Substitutions in an antibody Fv directed at a cupin barrel protein

The starting design is an antibody Fv set against a Cupin 2 conserved barrel domain-containing protein from Oxalobacteraceae. Every structure and binding effect described here is computed, and none is measured.

Target sequence: MAIHHARPGEVFDLAHPQQEVPNSQSTALFRTDDIEVIRRVLRAGEKVPEHCVDGDMTLQCLSGAVRVSAHGATQALAPGKLMYVAARAPYQLEGDGGEGVVLMTIVRVREKGA

Starting design: VH: EVQLVESGGGLVKPGGSLKLSCTASGFTFSKFFMSWVRQTPEKRLEWVAFISHDGKHKYYPDTVKGRFTISRDNAENTLYLQMSSLKSEDTAIYYCARDYTGQMEYWGLGTTLTVSS VL: DIQMTQSPSSLSASLGGRVTITCKASQDINNELAWYQHKPGKGPRLLIHYAVLLEPGIPSRFSGSGSGRDYSFSISNLEPEDVATYYCLQNYDLTSFGAGTKLELK

Predicted complex (target, then binder):
Amino acid sequence: MAIHHARPGEVFDLAHPQQEVPNSQSTALFRTDDIEVIRRVLRAGEKVPEHCVDGDMTLQCLSGAVRVSAHGATQALAPGKLMYVAARAPYQLEGDGGEGVVLMTIVRVREKGA
Amino acid sequence: EVQLVESGGGLVKPGGSLKLSCTASGFTFSKFFMSWVRQTPEKRLEWVAFISHDGKHKYYPDTVKGRFTISRDNAENTLYLQMSSLKSEDTAIYYCARDYTGQMEYWGLGTTLTVSS
Amino acid sequence: DIQMTQSPSSLSASLGGRVTITCKASQDINNELAWYQHKPGKGPRLLIHYAVLLEPGIPSRFSGSGSGRDYSFSISNLEPEDVATYYCLQNYDLTSFGAGTKLELK
């Protein structure tokens, strides 16, 4: 069964966001024309290849420990901490000794109207 | 609304060169990443090039690295693929696509390259 | 460098039926997998992203599942418009496609 798009007003439990996707796995929670929200799980010692996103992004650590390389520095991101990554800036995520969970909120680049 | 139109395909001998173009409209081209993807005669899709919005970052798979160059002219809303040292394996329909975090939501209709002696 | 192994290479099924296509990645791709539909004379169309999330405007009879290295895509209640070739794509490390699955109606 497909996971459908979030409806306005739908509540997500970020500890248990979807019954069909185990909490140890990454998932996109929803995506609209303006915003995409992803719960990213980093495995212990995982080094994600460098990525860029079109728009501004926040990275919020939900659990575990994560290192973020962006804007010329590598910094630890502990639970309850948040980092802003500017649109189109390269970034790289690493697991920091154990499983880490990051909430990624991406402001999508909008097209001008028709 | 978003439109991507590829052109410049044709028949080329092995070892030859060809430059493809893709004209974009219906969106602010300079704000988006772009990619080239090809479909072989066997109907396989292969990603062949990526370029960042400002043209500063480019990536290629090993199969074309050193032979293909992606570029863009944001003033002309145009994406390019310069291909050299062409091989018969490069025969394909080439698509340009608007690339969002590796997800390509909008594609053109393609232009055909045939590499044959 | 990530290889995607897609099965089967072709399918034949009846209207109203259900089909399932699989993709296996050469390494864990952390659900960064998409499914595309491609019809002759048209550009490919994104159906599902992040393994399971249905794109806006895509009918709910399309679905995706899986994790790690193993992913599945299904179409239920097959309609004539579903005749196409279907591809998986990973974008965890660069981009690579599965070999495709051609769907035909009996």
């Amino acid at each position: 069964m497909a996971i459908h798009h979030a409806r306005p007003g739908e509540v997500f439990d970020l500890a248990h966001p979807q019954q069909e996707v185990p909490n140890s796995q990454s998932t996109a929670l929803f995506r609209t024309d303006d915003i995409e929200v992803i719960r990213r799980v980093l495995r212990a010692g995982e080094k994600v290849p460098e990525h860029c996103v079109d728009g501004d992004m926040t990275l919020q650590c939900l659990s575990g420990a994560v290192r973020v390389s962006a804007h010329g520095a590598t910094q630890a991101l502990a639970p309850g901490k948040l980092m802003y990554v500017a649109a189109r800036a390269p970034y790289q995520l690493e697991g920091d000794g154990g499983e880490g969970v990051v909430l990624m909120t991406i402001v999508r680049v909008r097209e001008k109207g028709a | 609304e978003v439109q991507l139109v590829e052109s410049g395909g044709g028949l080329v001998k092995p070892g030859g060169s060809l430059k493809l173009s893709c004209t974009a409209s219906g969106f602010t081209f300079s704000k988006f990443f772009m990619s080239w993807v090809r479909q072989t005669p066997e109907k396989r899709l292969e990603w062949v090039a990526f370029i960042s919005h400002d043209g500063k970052h480019k990536y290629y798979p090993d199969t074309v690295k050193g032979r293909f160059t992606i570029s863009r002219d944001n003033a002309e809303n145009t994406l390019y693929l310069q291909m050299s040292s062409l091989k018969s394996e490069d025969t394909a329909i080439y698509y340009c696509a608007r690339d969002y975090t590796g997800q390509m939501e909008y594609w053109g209709l393609g232009t055909t390259l045939t590499v044959s002696s | 460098d990530i290889q995607m192994t897609q099965s089967p290479s072709s399918l034949s099924a009846s209207l109203g039926g259900r089909v399932t296509i699989t993709c296996k990645a050469s390494q864990d791709i952390n659900n960064e997998l998409a499914w595309y539909q491609h019809k002759p004379g048209k550009g490919p169309r994104l159906l599902i992203h992040y393994a399971v999330l249905l794109e806006p405007g895509i009918p709910s009879r399309f679905s995706g599942s899986g994790s790690g290295r193993d992913y599945s895509f299904s179409i239920s209640n097959l309609e004539p418009e579903d005749v196409a070739t279907y591809y998986c794509l990973q974008n965890y490390d660069l981009t690579s496609f599965g070999a495709g699955t051609k769907l035909e109606l009996k």

Residues are numbered sequentially along each chain, without an antibody numbering scheme. The heavy chain lies over target residues Cys52 to Asp54 and Arg88, and forms salt bridges with Arg31, Arg108 and Glu111. The light chain runs along the target's N-terminus and Gln25 to Arg31, reaching across to Arg40, Glu46 and Pro49. Each candidate is compared with the parent sequence, the best design up to that point.

(1) The first candidate combines heavy-chain Tyr106→Leu with light-chain Tyr50→Ile. Tyr106 has no steady target contact, whereas Tyr50, in CDR-L2, rests against target Ser26, Thr27, Ala28 and Ile38. With both substitutions, the binder is predicted to grip far more loosely than the parent sequence. No reliable pose emerges. Losing the broad aromatic ring at position 50 is a plausible cause, though the pairing prevents attribution.

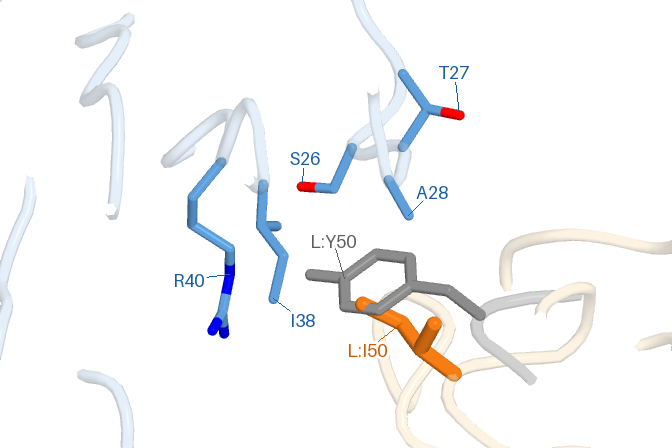
Light-chain Tyr50→Ile beside target Ser26 to Ala28 and Ile38, with the old side chain gray, the new one orange and target residues blue. Here and below, any dashes link polar atoms that lie close in one sampled model; only those that persist from model to model count as bonds in the text.

(2) Heavy-chain Thr28→Ser alters a residue without lasting target contact, while light-chain Leu53→Arg replaces one lying against target Ile3 and Phe30. This candidate shows a large loss in predicted affinity. Its placement is uncertain, but a charged arginine would plausibly suit that hydrophobic patch poorly.

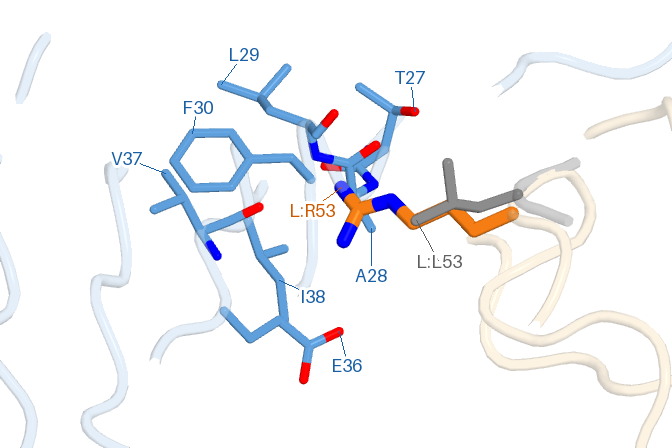
Light-chain Leu53→Arg, overlaid on the parent pose, near target Ala28, Phe30 and Ile38.

(3) Heavy-chain Phe33→Trp accompanies light-chain Tyr92→Ile. Phe33, in CDR-H1, covers target Cys52, Val53, Asp54 and Arg88; Tyr92, in CDR-L3, hydrogen-bonds to Glu46 and leans on Pro49. Modelled binding strength is far lower than for the parent sequence, and the complex has no dependable arrangement. Tryptophan may be too bulky, and isoleucine lacks the hydroxyl that reaches Glu46; either could matter.

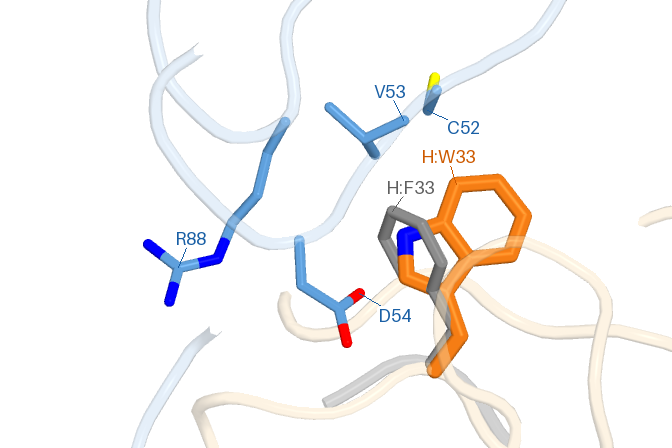
Heavy-chain Phe33→Trp, overlaid on the parent pose, with target Cys52 to Asp54 and Arg88.

(4) Heavy-chain Phe33→Tyr alters the same ring, now alongside light-chain Glu32→Asp, which shortens the salt-bridge partner of target Arg40. The model suggests that the pair greatly weakens the interface. Again the pose is unresolved. The added hydroxyl may fit badly, or aspartate may fall short of Arg40.

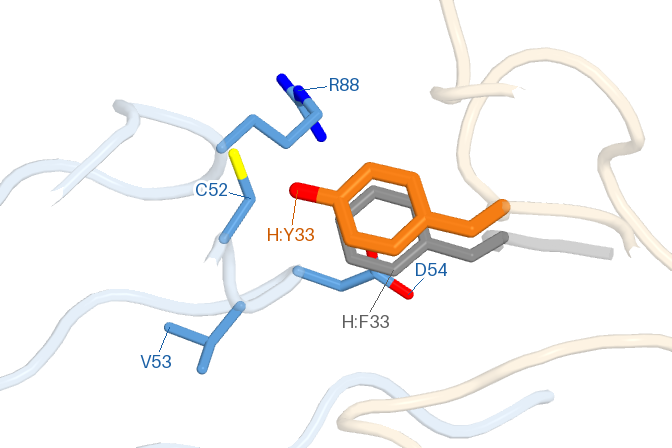
Heavy-chain Phe33→Tyr with target Cys52 to Asp54 and Arg88.

(5) Heavy-chain Asp99→Lys and Tyr100→Ser are neighbours in CDR-H3. Asp99 grazes target Asp54, while Tyr100 contacts Arg31 and Asp54 and hydrogen-bonds to Glu36. Together they are predicted to help binding, and the candidate becomes the parent sequence. Ser100 hydrogen-bonds to Asp54, while Lys99 finds no steady partner. Removing a negative charge near Asp54 and offering it a small donor may both contribute.

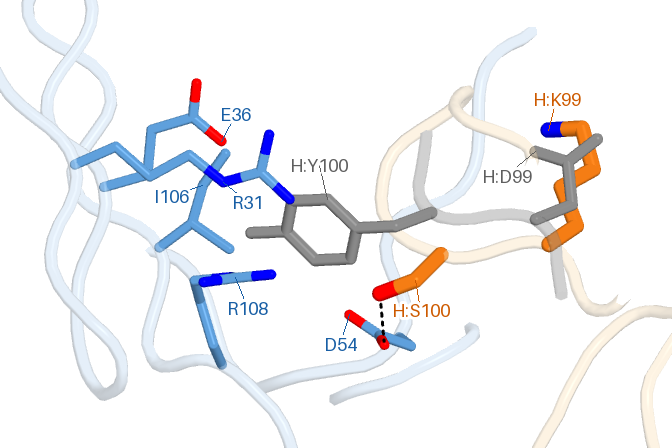
Heavy-chain Asp99→Lys and Tyr100→Ser near target Arg31, Glu36 and Asp54.

(6) Light-chain Tyr92→Glu replaces the residue touching target Glu46 and Pro49. Once it is made, the binder is expected to hold the target much more loosely. Glu92 forms a salt bridge with Arg40 and a backbone hydrogen bond with His51, but sits close to the like-charged Glu46, and light-chain Glu32 loses its own bridge to Arg40. The new acid apparently displaces an existing interaction while adding repulsion and giving up ring packing.

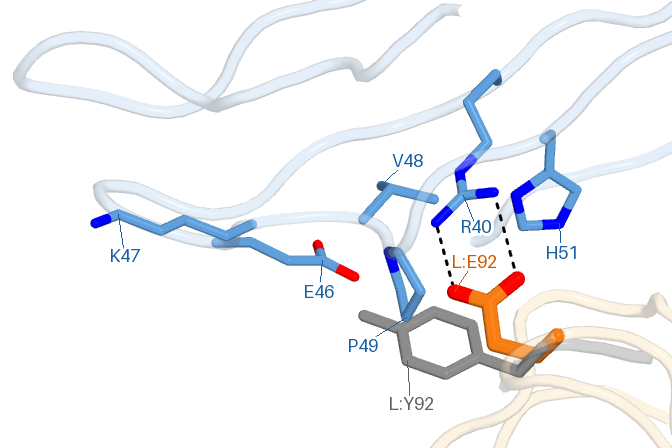
Light-chain Tyr92→Glu among target Arg40, Glu46, Pro49 and His51.

(7) Light-chain Tyr50→Asn removes the ring from target Ser26 to Ala28 and Ile38, while light-chain Asp93→Phe changes a CDR-L3 residue resting on Pro49. The computed result is a large loss in affinity, with no trustworthy pose. Asparagine probably cannot cover the surface that tyrosine does, although Phe93 may share responsibility.

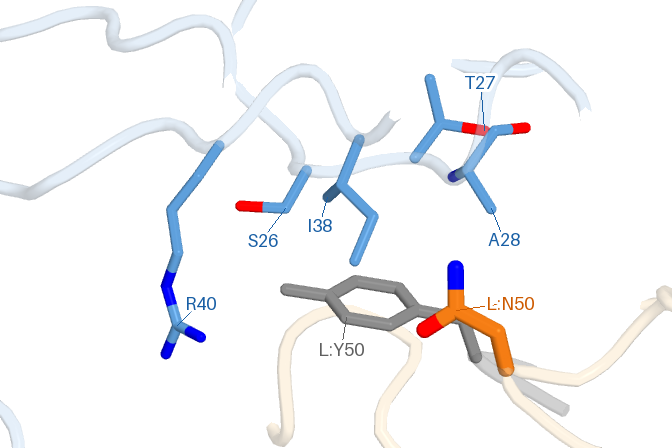
Light-chain Tyr50→Asn beside target Ser26 to Ala28 and Ile38.

(8) Heavy-chain His57→Arg changes a CDR-H2 residue that only brushes target Pro90. Predicted binding strength is higher than for the parent sequence, and the substitution is carried forward. Arg57 lies against Pro90 and forms a salt bridge with Glu50. Its length and positive charge seem to recruit an acid that histidine leaves unused.

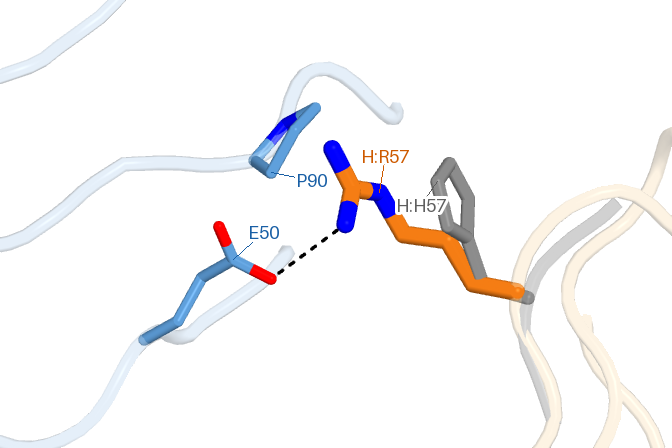
Heavy-chain His57→Arg with target Glu50 and Pro90.

(9) Light-chain Tyr50→Ala, made alone, trims the side chain spanning target Ser26, Thr27, Ala28 and Ile38. In the model it weakens the interface severely. Ala50 retains only a glancing contact with Ala28, and nearby light-chain Leu53 and Leu54 lose contacts with Phe30 and His5. This isolates position 50 and suggests that the ring both fills the surface and steadies its loop, consistent with the isoleucine and asparagine candidates.

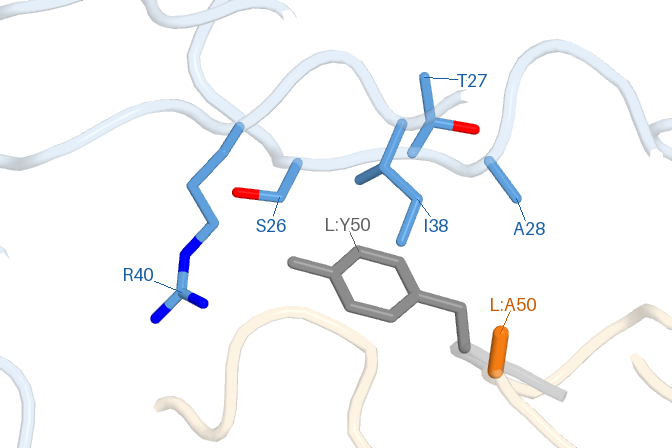
Light-chain Tyr50→Ala beside target Ser26 to Ala28 and Ile38.

(10) Light-chain Glu32→Gln neutralises a CDR-L1 residue that bridges to target Arg40 and, in the current parent sequence, also packs against and hydrogen-bonds to His51. The substitution is predicted to hurt binding. Gln32 keeps a hydrogen bond to Arg40 but loses His51, and the bridge from heavy-chain Arg57 to Glu50 also disappears. Since the two side chains are similar in size, charge appears to matter here.

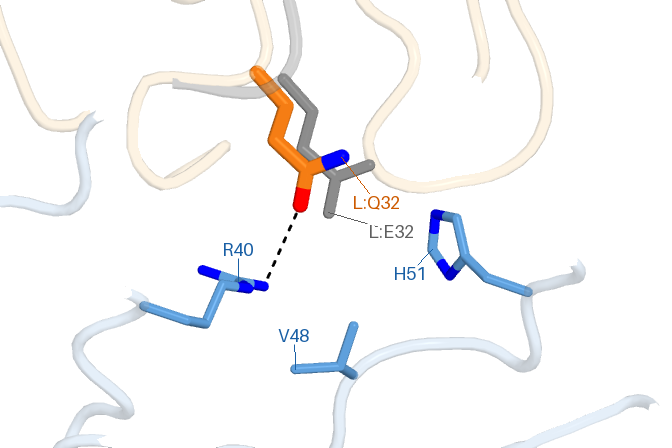
Light-chain Glu32→Gln with target Arg40, Val48 and His51.

(11) Light-chain Glu32→Gln, at the contact with target Arg40 and His51, is now joined by light-chain Asp93→Tyr, beside Pro49. With both in place, the predicted grip is far looser than that of the parent sequence. Gln32 again hydrogen-bonds to Arg40, and Tyr93 still touches Pro49. The drop exceeds that for Gln32 alone, implying an added cost from Tyr93 that its own contacts do not explain.

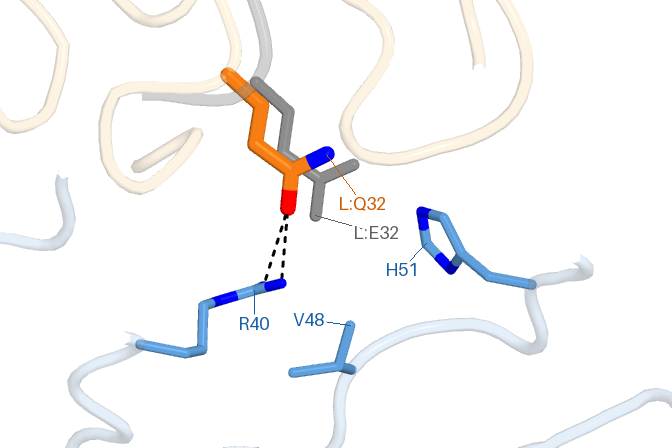
Light-chain Glu32→Gln, from the paired candidate, with target Arg40, Val48 and His51.

(12) Heavy-chain Phe32→His is paired with light-chain Asn30→Tyr. Phe32 rests on target Val109; Asn30 hydrogen-bonds to Ser26, Glu46 and the backbone of Val41. The candidate shows a loss in computed affinity. His32 hydrogen-bonds to Glu111, while Tyr30 trades its predecessor's hydrogen bonds for packing against Arg40, Arg43 and Glu46, and light-chain Glu32 loses its bridge to Arg40. The ring may disrupt this polar network, although His32 cannot be excluded.

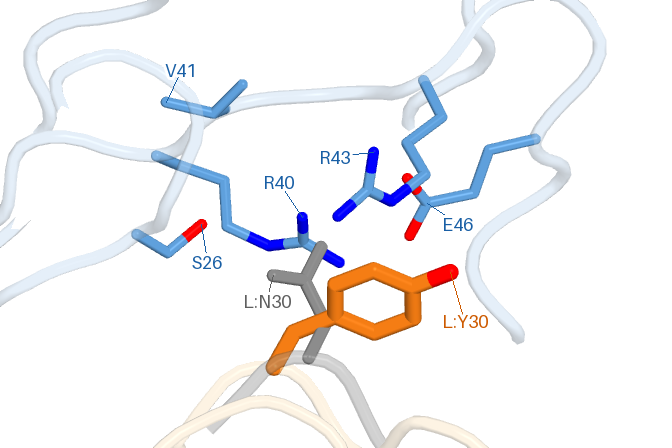
Light-chain Asn30→Tyr among target Ser26, Arg40, Val41, Arg43 and Glu46.

(13) Heavy-chain Tyr106→Lys changes a CDR-H3 residue with no persistent target contact. Modelled binding strength is about level with the parent sequence, which is retained. Lys106 likewise engages nothing steadily. This tolerance points to light-chain Tyr50→Ile as the likelier cause of the first candidate's result.

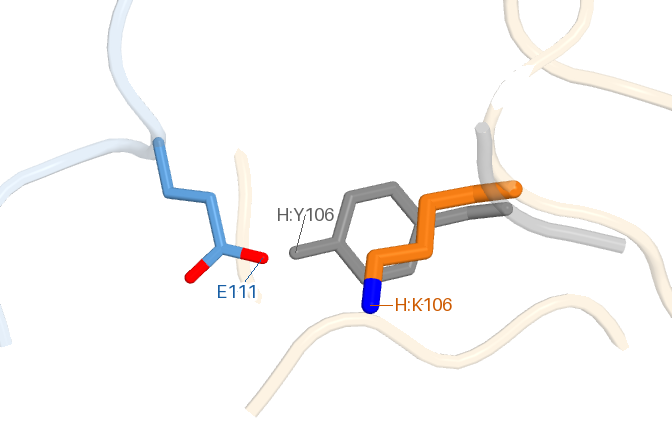
Heavy-chain Tyr106→Lys near target Glu111.

(14) Light-chain Pro56→Tyr replaces a residue in marginal contact with target His5. The model indicates an interface of about the same strength, so the parent sequence stands. Tyr56 packs against His5 and makes a backbone hydrogen bond with it, while light-chain Gly66 loses one with Gln25. Gains and losses at this edge may roughly cancel.

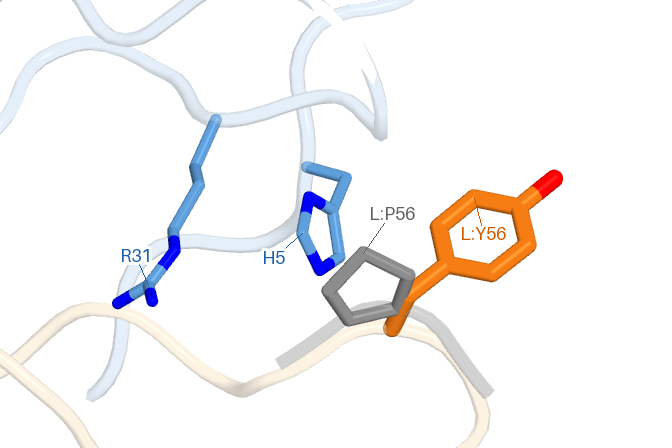
Light-chain Pro56→Tyr with target His5 and Arg31.

(15) Heavy-chain Met34→Leu and Met104→Leu alter residues in CDR-H1 and CDR-H3, neither in steady contact with the target. The pair is predicted to help binding and is kept. Neither leucine engages the target, but heavy-chain Lys31 now packs against Arg88 and heavy-chain Phe32 against Asp54. The effect is presumably indirect, perhaps through the packing that supports the loops, and cannot be assigned to either substitution.

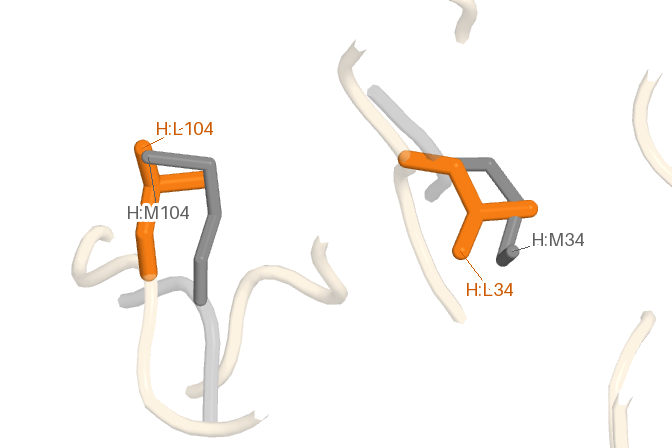
Heavy-chain Met34→Leu and Met104→Leu, with no target residue close enough to draw.

The best design overall carries heavy-chain Met34→Leu, His57→Arg, Asp99→Lys, Tyr100→Ser and Met104→Leu, with the light chain unchanged. Its interface is modelled with confidence, and it is predicted to bind far better than the starting design.

Final design: VH: EVQLVESGGGLVKPGGSLKLSCTASGFTFSKFFLSWVRQTPEKRLEWVAFISHDGKRKYYPDTVKGRFTISRDNAENTLYLQMSSLKSEDTAIYYCARKSTGQLEYWGLGTTLTVSS VL: DIQMTQSPSSLSASLGGRVTITCKASQDINNELAWYQHKPGKGPRLLIHYAVLLEPGIPSRFSGSGSGRDYSFSISNLEPEDVATYYCLQNYDLTSFGAGTKLELK

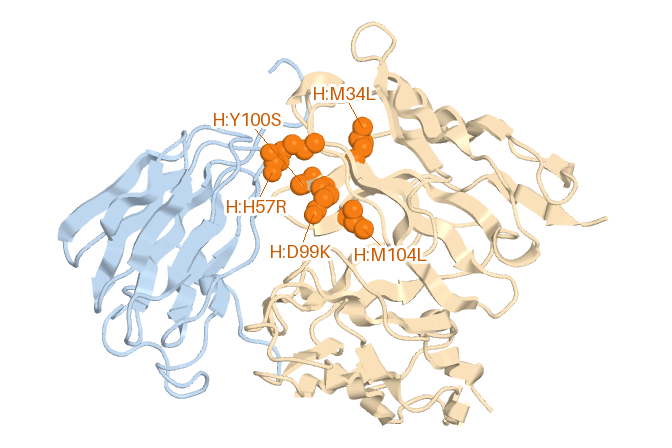
The final complex, with the target pale blue, the binder pale orange and side chains differing from the start as orange spheres.

For this target, the predictions favor light-chain Tyr50 spread over Ser26 to Ala28 and Ile38, light-chain Tyr92 between Glu46 and Pro49, an acidic light-chain Glu32 facing Arg40, and a long, basic heavy-chain Arg57 reaching Glu50. Evidence from paired substitutions is less certain. It supports retaining the hydrogen bonds of light-chain Asn30, the hydrophobic light-chain Leu53 near target Phe30, and heavy-chain Phe33 over Cys52 and Val53. It also favors lysine and serine at heavy-chain positions 99 and 100, near target Asp54, and leucines at heavy-chain positions 34 and 104.

The predictions disfavor smaller side chains at light-chain position 50, an acid beside target Glu46, removal of the charge facing Arg40 and, more tentatively, aromatic rings at light-chain positions 30 and 93. Heavy-chain position 106 and light-chain position 56 appear to tolerate change without gaining from it.